Q: What surface does this 94-residue minibinder cover on its target, a DNA breaking-rejoining protein from Alphaproteobacteria?

Target: MNGILLIGATLLALAASQAAQDPVKNVPVEFSKGASSITVKDSVRGYATVNYTVAARAGQTIMVRMNTNNGSSYFNVTAPGADDALFNGSIAGNSFTGKLPSTGNYTVQVYLMRNAARRNEVANYTLTLGLR

Starting binder: MAALAELTAADLRRFFKRKIERLFSGGLSEEYIMDHLEDFVEALLQVMRKRGLGENPEDREFYEDLEELYKILKDKDYEAFREQIFRIAEKLSQ

Computed backbone of the complex, before any changes:
Amino acid sequence: MNGILLIGATLLALAASQAAQDPVKNVPVEFSKGASSITVKDSVRGYATVNYTVAARAGQTIMVRMNTNNGSSYFNVTAPGADDALFNGSIAGNSFTGKLPSTGNYTVQVYLMRNAARRNEVANYTLTLGLR
Amino acid sequence: MAALAELTAADLRRFFKRKIERLFSGGLSEEYIMDHLEDFVEALLQVMRKRGLGENPEDREFYEDLEELYKILKDKDYEAFREQIFRIAEKLSQ
């Protein structure tokens, strides 16, 4: 018990910790020169999420739309430093247009609703993000 | 669509009606529909509580109907589900 398992316990703890974590894919959004929107295609499975980070200024208008083959897949929009989403797609649907309240990095998170995530379902989606 | 802070009880009734129409038109099993609605109804109730959306008589009735529906969904009571969904749908169609 005393120190003999230190190396083994450390390796097992690190491996177990990594294996137990739900995948999070982080995607910084970069618009092409002169472009004000971007369209991406990807998928989410189970509890995995894809987080799109969008740098924006207060007063700009963001547009976010998603098409998906899974009716339980949605996105949320969260303002910089906020605890709560400013838009919850699971309530309001997969289309948001709104004036941004603060300057900084916004997160557009794509996910499956809890029931579908628990069933390890897959959503294939097309996400369009615009910023004016 | 408006930000969460700007939603009204009427918005939530409209979202509920739209959700029901889509779920029942798609050939989904009743079990799948109930599982999805459990999460959706929970989210609606949380918004209503946080925003205080249920204080006038019409909004309070919708809130109470959703609370009853949520209990039915948690208990997986299929017969009560059919009755409660029909009752709410009638009220929303006026």

A: It covers a hydrophobic patch around target Ile91 and Ala92, a strand at Leu86, and a polar stretch bearing Arg114, Asn115, Arg118 and Arg119. The binder meets these with its opening loop and first two helices. The structures and binding effects described here may be plausible, but all are computed and none is measured.

Q: What does Glu42Tyr do in the binder's second helix?

A: Predicted binding is greatly reduced. Glu42 forms a salt bridge with target Arg114, whereas the neutral tyrosine only grazes it. Losing that charge pair probably hurts, and binder Tyr32 and His36 also lose contacts further along the helix.

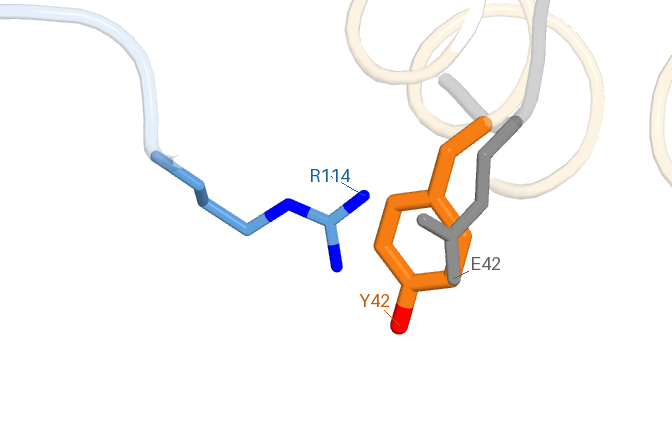
Glu42Tyr beside target Arg114, with the old side chain gray, the new one orange and target residues blue. Each close-up shows one of several predicted models, with close polar atoms joined by dashes; the text goes by what most predictions agree on, which may be fewer bonds.

Q: How about Ala2Pro + Tyr32Phe + Glu68Lys?

A: This is a much poorer predicted binder than the start. Phe32 still rests against target Arg119 but lacks the hydroxyl that hydrogen-bonds to target Glu121. Position 2 is peripheral, and position 68, in the third helix, has no lasting contact. No single substitution can be blamed.

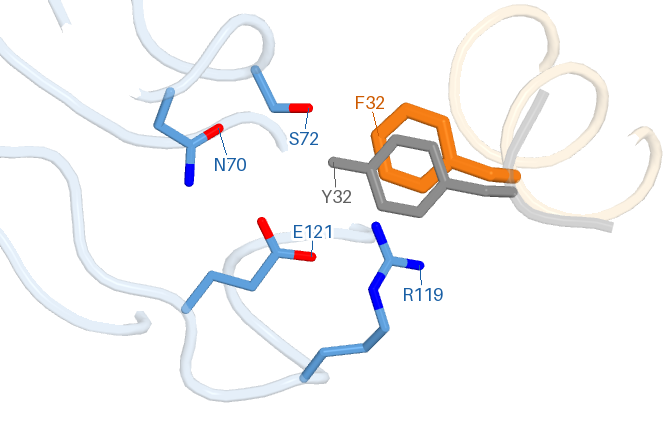
Tyr32Phe with target Asn70, Ser72, Arg119 and Glu121.

Q: And Tyr32Lys alone?

A: It is predicted to be very damaging. Lysine gives up the packing against target Arg119 and the hydrogen bond to Glu121, which it merely brushes. An opposite charge nearby does not guarantee a salt bridge.

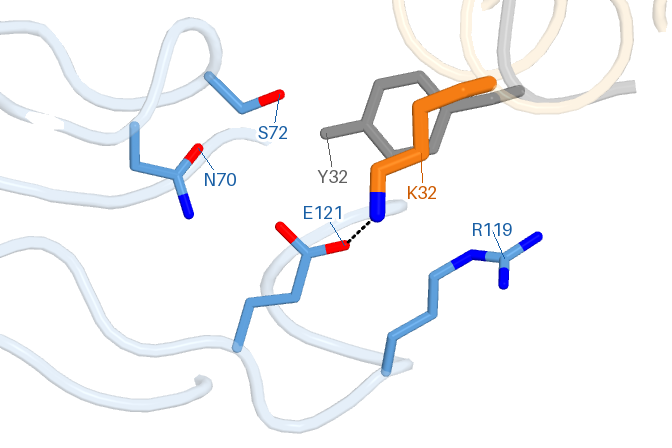
Tyr32Lys with target Asn70, Ser72, Arg119 and Glu121.

Q: What happens with Leu7Phe in the opening loop?

A: Predicted binding is sharply reduced. Leu7 has no stable contact, while phenylalanine reaches target Phe87, Ile91 and Ala92. However, binder Leu4 comes away from target Asn88, so the bulky ring may gain its contacts by displacing the loop.

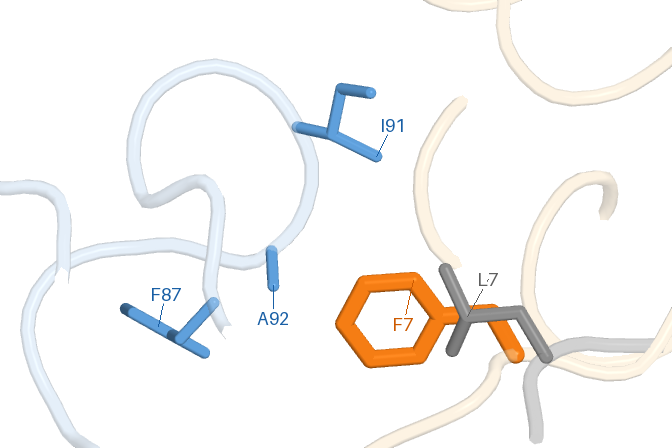
Leu7Phe with target Phe87, Ile91 and Ala92.

Q: What about Ala3Arg + Glu42Met + Lys50Val?

A: The variant is a poorer predicted binder. Arg3 lies against target Leu86 and Phe96 and hydrogen-bonds to the Lys99 backbone. Meanwhile, the second helix loses its salt bridges from Glu42 to target Arg114 and from Lys50 to target Asp84, which plausibly outweighs the gain.

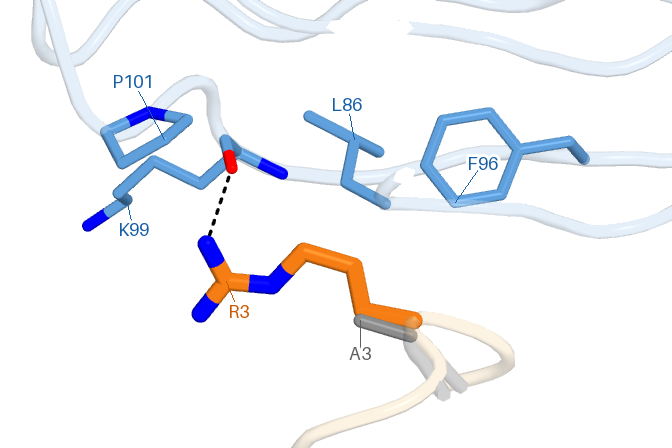
Ala3Arg with target Leu86, Phe96, Lys99 and Pro101.

Q: How does Met1Ser fare?

A: Predicted binding is improved, and this variant becomes the current lead. At the binder's tip, both residues only skim the target around Phe87 and Phe96, so the contacts do not explain the gain.

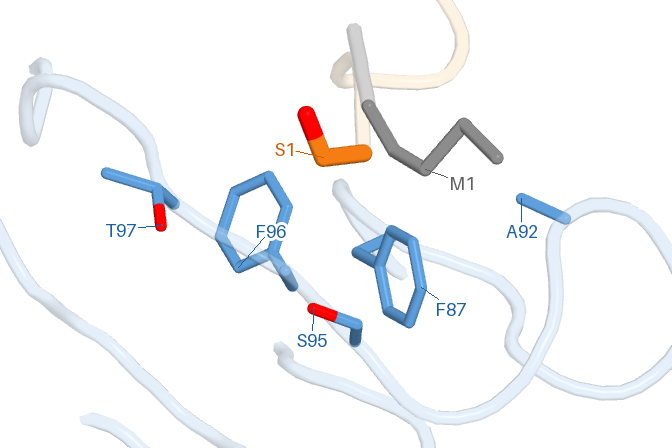
Met1Ser with target Phe87, Ala92, Ser95, Phe96 and Thr97.

Q: With Ser1 kept, what does Arg18Trp + Tyr32Phe + Phe40Leu do?

A: It is predicted to be highly damaging. In the current lead, Arg18 hydrogen-bonds to the backbone of target Ala92, Tyr32 to target Arg119 and Glu121, and Phe40 covers target Ser90 and Ile91. The variant cannot be placed reliably on the target, so its contacts are unknown.

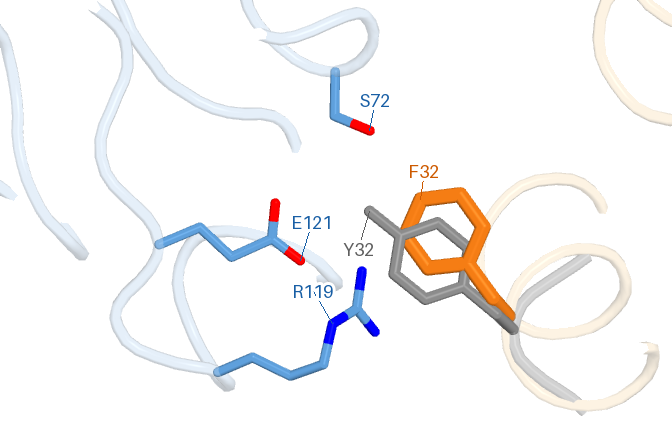
Tyr32Phe, overlaid on the earlier design's pose, with target Ser72, Arg119 and Glu121.

Q: And Ala2Val + Tyr32Leu + Val47Ala?

A: Predicted binding is much reduced. Leu32 stays against target Arg119 but cannot make tyrosine's hydrogen bonds, and the shorter Ala47 hardly reaches target Ile91. Val2 remains peripheral, yet nearby Leu4 loses its backbone hydrogen bond with target Leu86. Any of these losses could contribute.

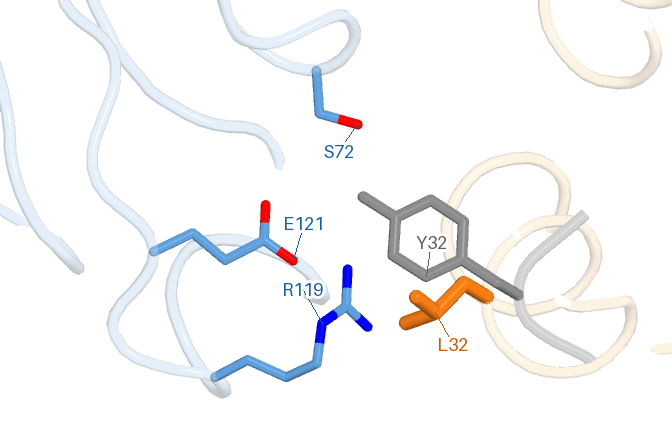
Tyr32Leu with target Ser72, Arg119 and Glu121.

Q: What does Phe40Glu do in the second helix?

A: It gives a poorer predicted binder. Phenylalanine sits against target Ser90 and Ile91, where glutamate makes only glancing contact. A carboxylate is probably ill suited to this hydrophobic spot, since shedding its water is costly.

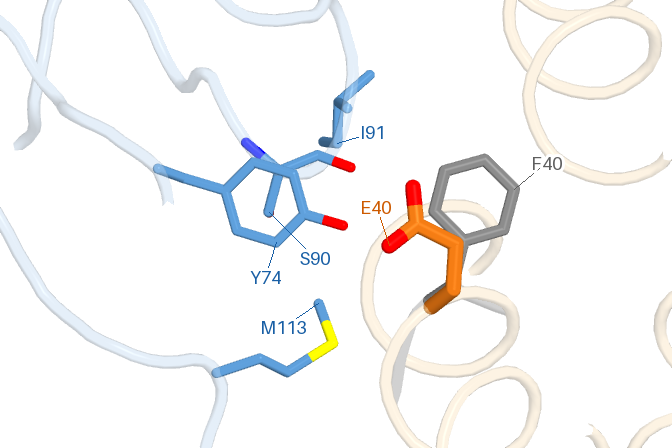
Phe40Glu with target Tyr74, Ser90, Ile91 and Met113.

Q: What about Lys19Arg in the first helix?

A: This is predicted to be advantageous, and it joins Ser1 in the current lead. Arginine keeps lysine's hydrogen bond to target Tyr74, leans on that residue and adds a hydrogen bond to the backbone of target Ser90. Its broad, flat guanidinium group seems able to serve both partners at once.

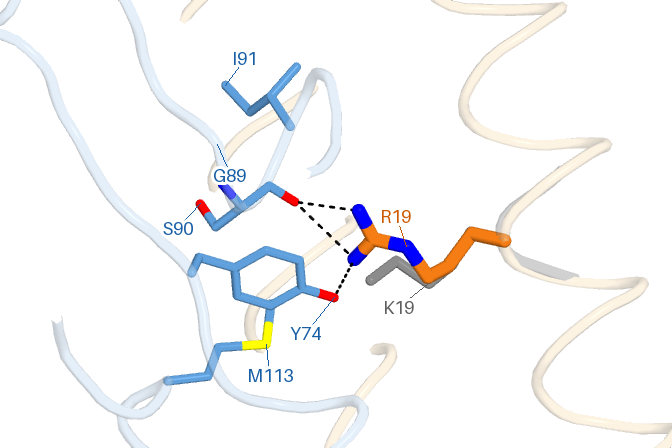
Lys19Arg with target Tyr74, Gly89, Ser90, Ile91 and Met113.

Q: How does Arg19Glu + Arg22Ile + His36Glu compare?

A: It is a far poorer predicted binder. In the current lead, Arg19 hydrogen-bonds to target Tyr74 and Ser90, Arg22 to target Gly71 and Tyr74, and His36 to target Ser72. The replacements probably dismantle this network, though the variant has no dependable modelled placement to confirm it.

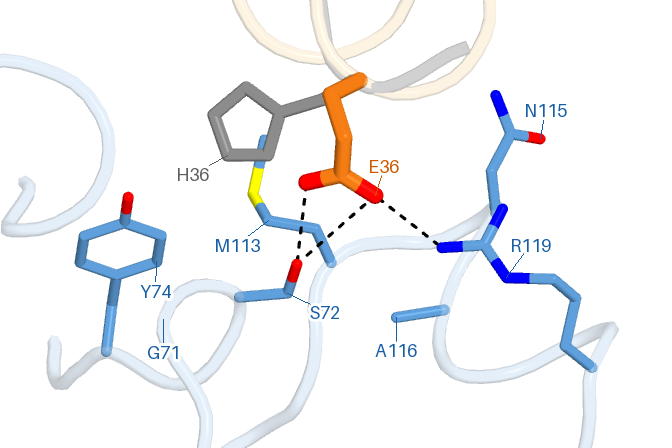
His36Glu with target residues including Ser72, Tyr74 and Met113.

Q: And Leu4Ile + Leu7Val + His36Met?

A: Predicted binding is strongly reduced. Ile4 keeps the backbone hydrogen bond with target Leu86 but no longer nestles against that residue, and Val7 has no lasting contact. Met36 trades histidine's hydrogen bond to target Ser72 and packing with Tyr74 and Met113 for packing with Ser72 and Asn115. The individual effects cannot be separated.

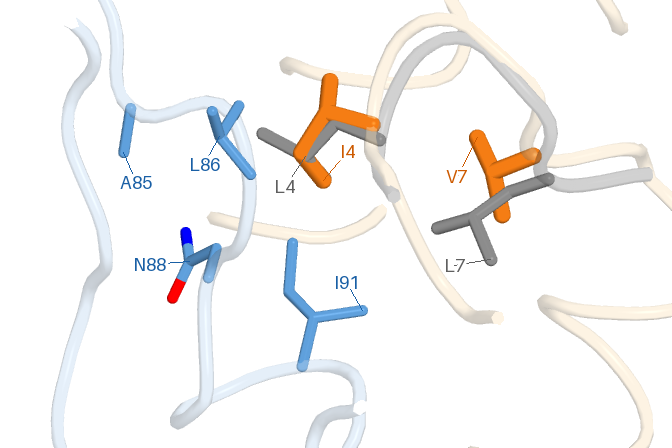
Leu4Ile + Leu7Val with target Ala85, Leu86, Asn88 and Ile91.

Q: What does Arg19Gln do?

A: The substitution is predicted to be damaging. Glutamine still hydrogen-bonds to target Tyr74 but loses the packing there and the bond to the Ser90 backbone. Binder Arg22 also loses its bond to Tyr74. Gains elsewhere apparently fail to replace what arginine's reach provides.

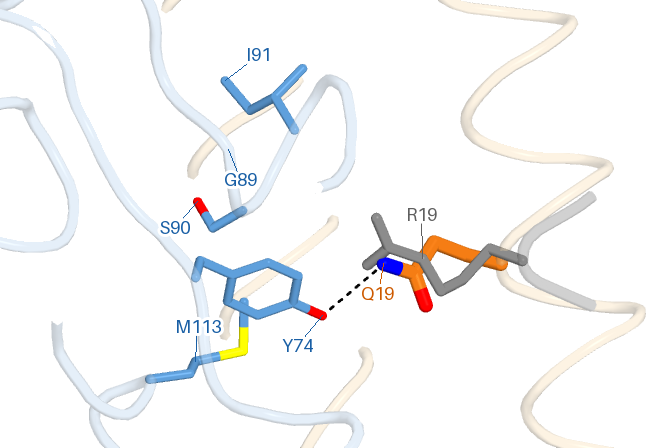
Arg19Gln with target Tyr74, Gly89, Ser90, Ile91 and Met113.

Q: What about Ala2Ile + Arg19Lys + Asp35Asn?

A: The result is a much poorer predicted binder. Lys19 retains only the hydrogen bond to target Tyr74. Neutral Asn35 contacts target Asn115 but forfeits the salt bridge with Arg119, while Ile2 stays marginal. The earlier comparison of lysine and arginine suggests that position 19 accounts for part of the drop.

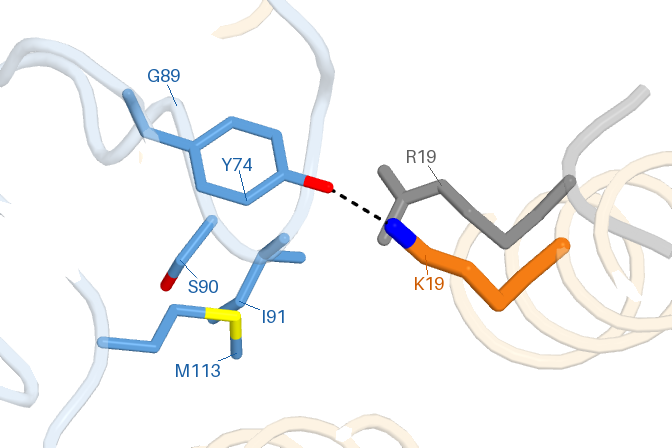
Arg19Lys with target Tyr74, Gly89, Ser90, Ile91 and Met113.

Q: How does Tyr32Arg + Phe40Leu + Asn56Thr fare?

A: Predicted binding is improved, and all three enter the current lead. Arg32 lies along target Arg119 despite their like charges, and tyrosine's hydrogen bonds are gone. Leu40 preserves the hydrophobic contact with target Ile91, and Thr56, in a loop, stays off the interface.

Elsewhere, binder Glu38 gains a hydrogen bond to target Asn115, Asp39 bonds to the backbone of target Arg114, and Leu44 meets target Ile91. The second helix may therefore seat better, but no one substitution can take the credit.

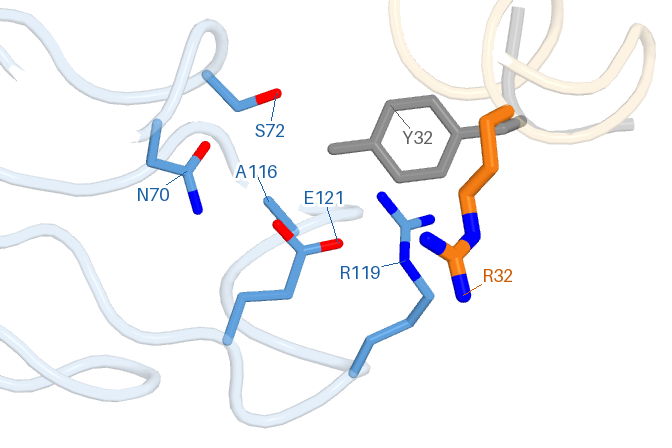
Tyr32Arg with target Asn70, Ser72, Ala116, Arg119 and Glu121.

Q: And Arg18Ala in the first helix?

A: Predicted binding is reduced. Neither residue holds a stable target contact in this background, but binder Arg22 loses its hydrogen bond and packing with target Gly71. Arg18 may help indirectly by positioning that neighbor.

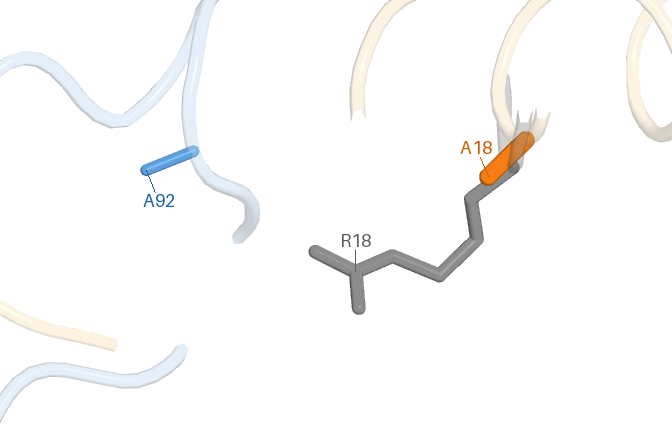
Arg18Ala with target Ala92.

Q: Which design comes out best overall?

A: The one carrying Met1Ser + Lys19Arg + Tyr32Arg + Phe40Leu + Asn56Thr. It is a far better predicted binder than the start, with a confidently modelled interface.

Final binder: SAALAELTAADLRRFFKRRIERLFSGGLSEERIMDHLEDLVEALLQVMRKRGLGETPEDREFYEDLEELYKILKDKDYEAFREQIFRIAEKLSQ

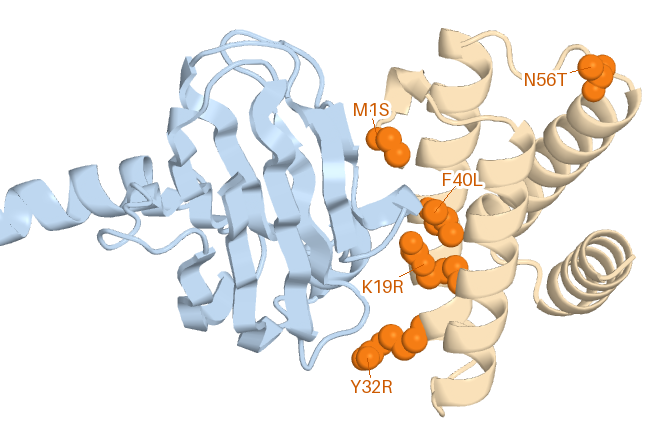
The whole final complex, with the target pale blue, the binder pale orange and side chains that differ from the start as orange spheres.

Q: What does this target want from a binder?

A: The predictions favor an acidic second helix facing the target's arginines: binder Asp35 pairs with Arg118 and Arg119, and binder Asp39 and Glu42 with Arg114. Binder Lys50 supplies the opposite charge for target Asp84. Around target Tyr74, they favor arginine at position 19 over lysine or glutamine, supported by hydrogen bonds from binder Arg22 and His36.

Target Ile91 is best met by nonpolar side chains, here binder Phe15, Leu40, Ala43 and Leu44, while binder Leu4 holds the opening loop against the backbone of target Leu86. Position 32 appears to depend on context: arginine features in an improved combination, whereas every variant with lysine, phenylalanine or leucine there is a much poorer predicted binder.

The predictions argue against removing the acid at position 42, putting an acid at 40, adding a bulky ring at 7, or trimming Arg18 just because it lacks a direct contact.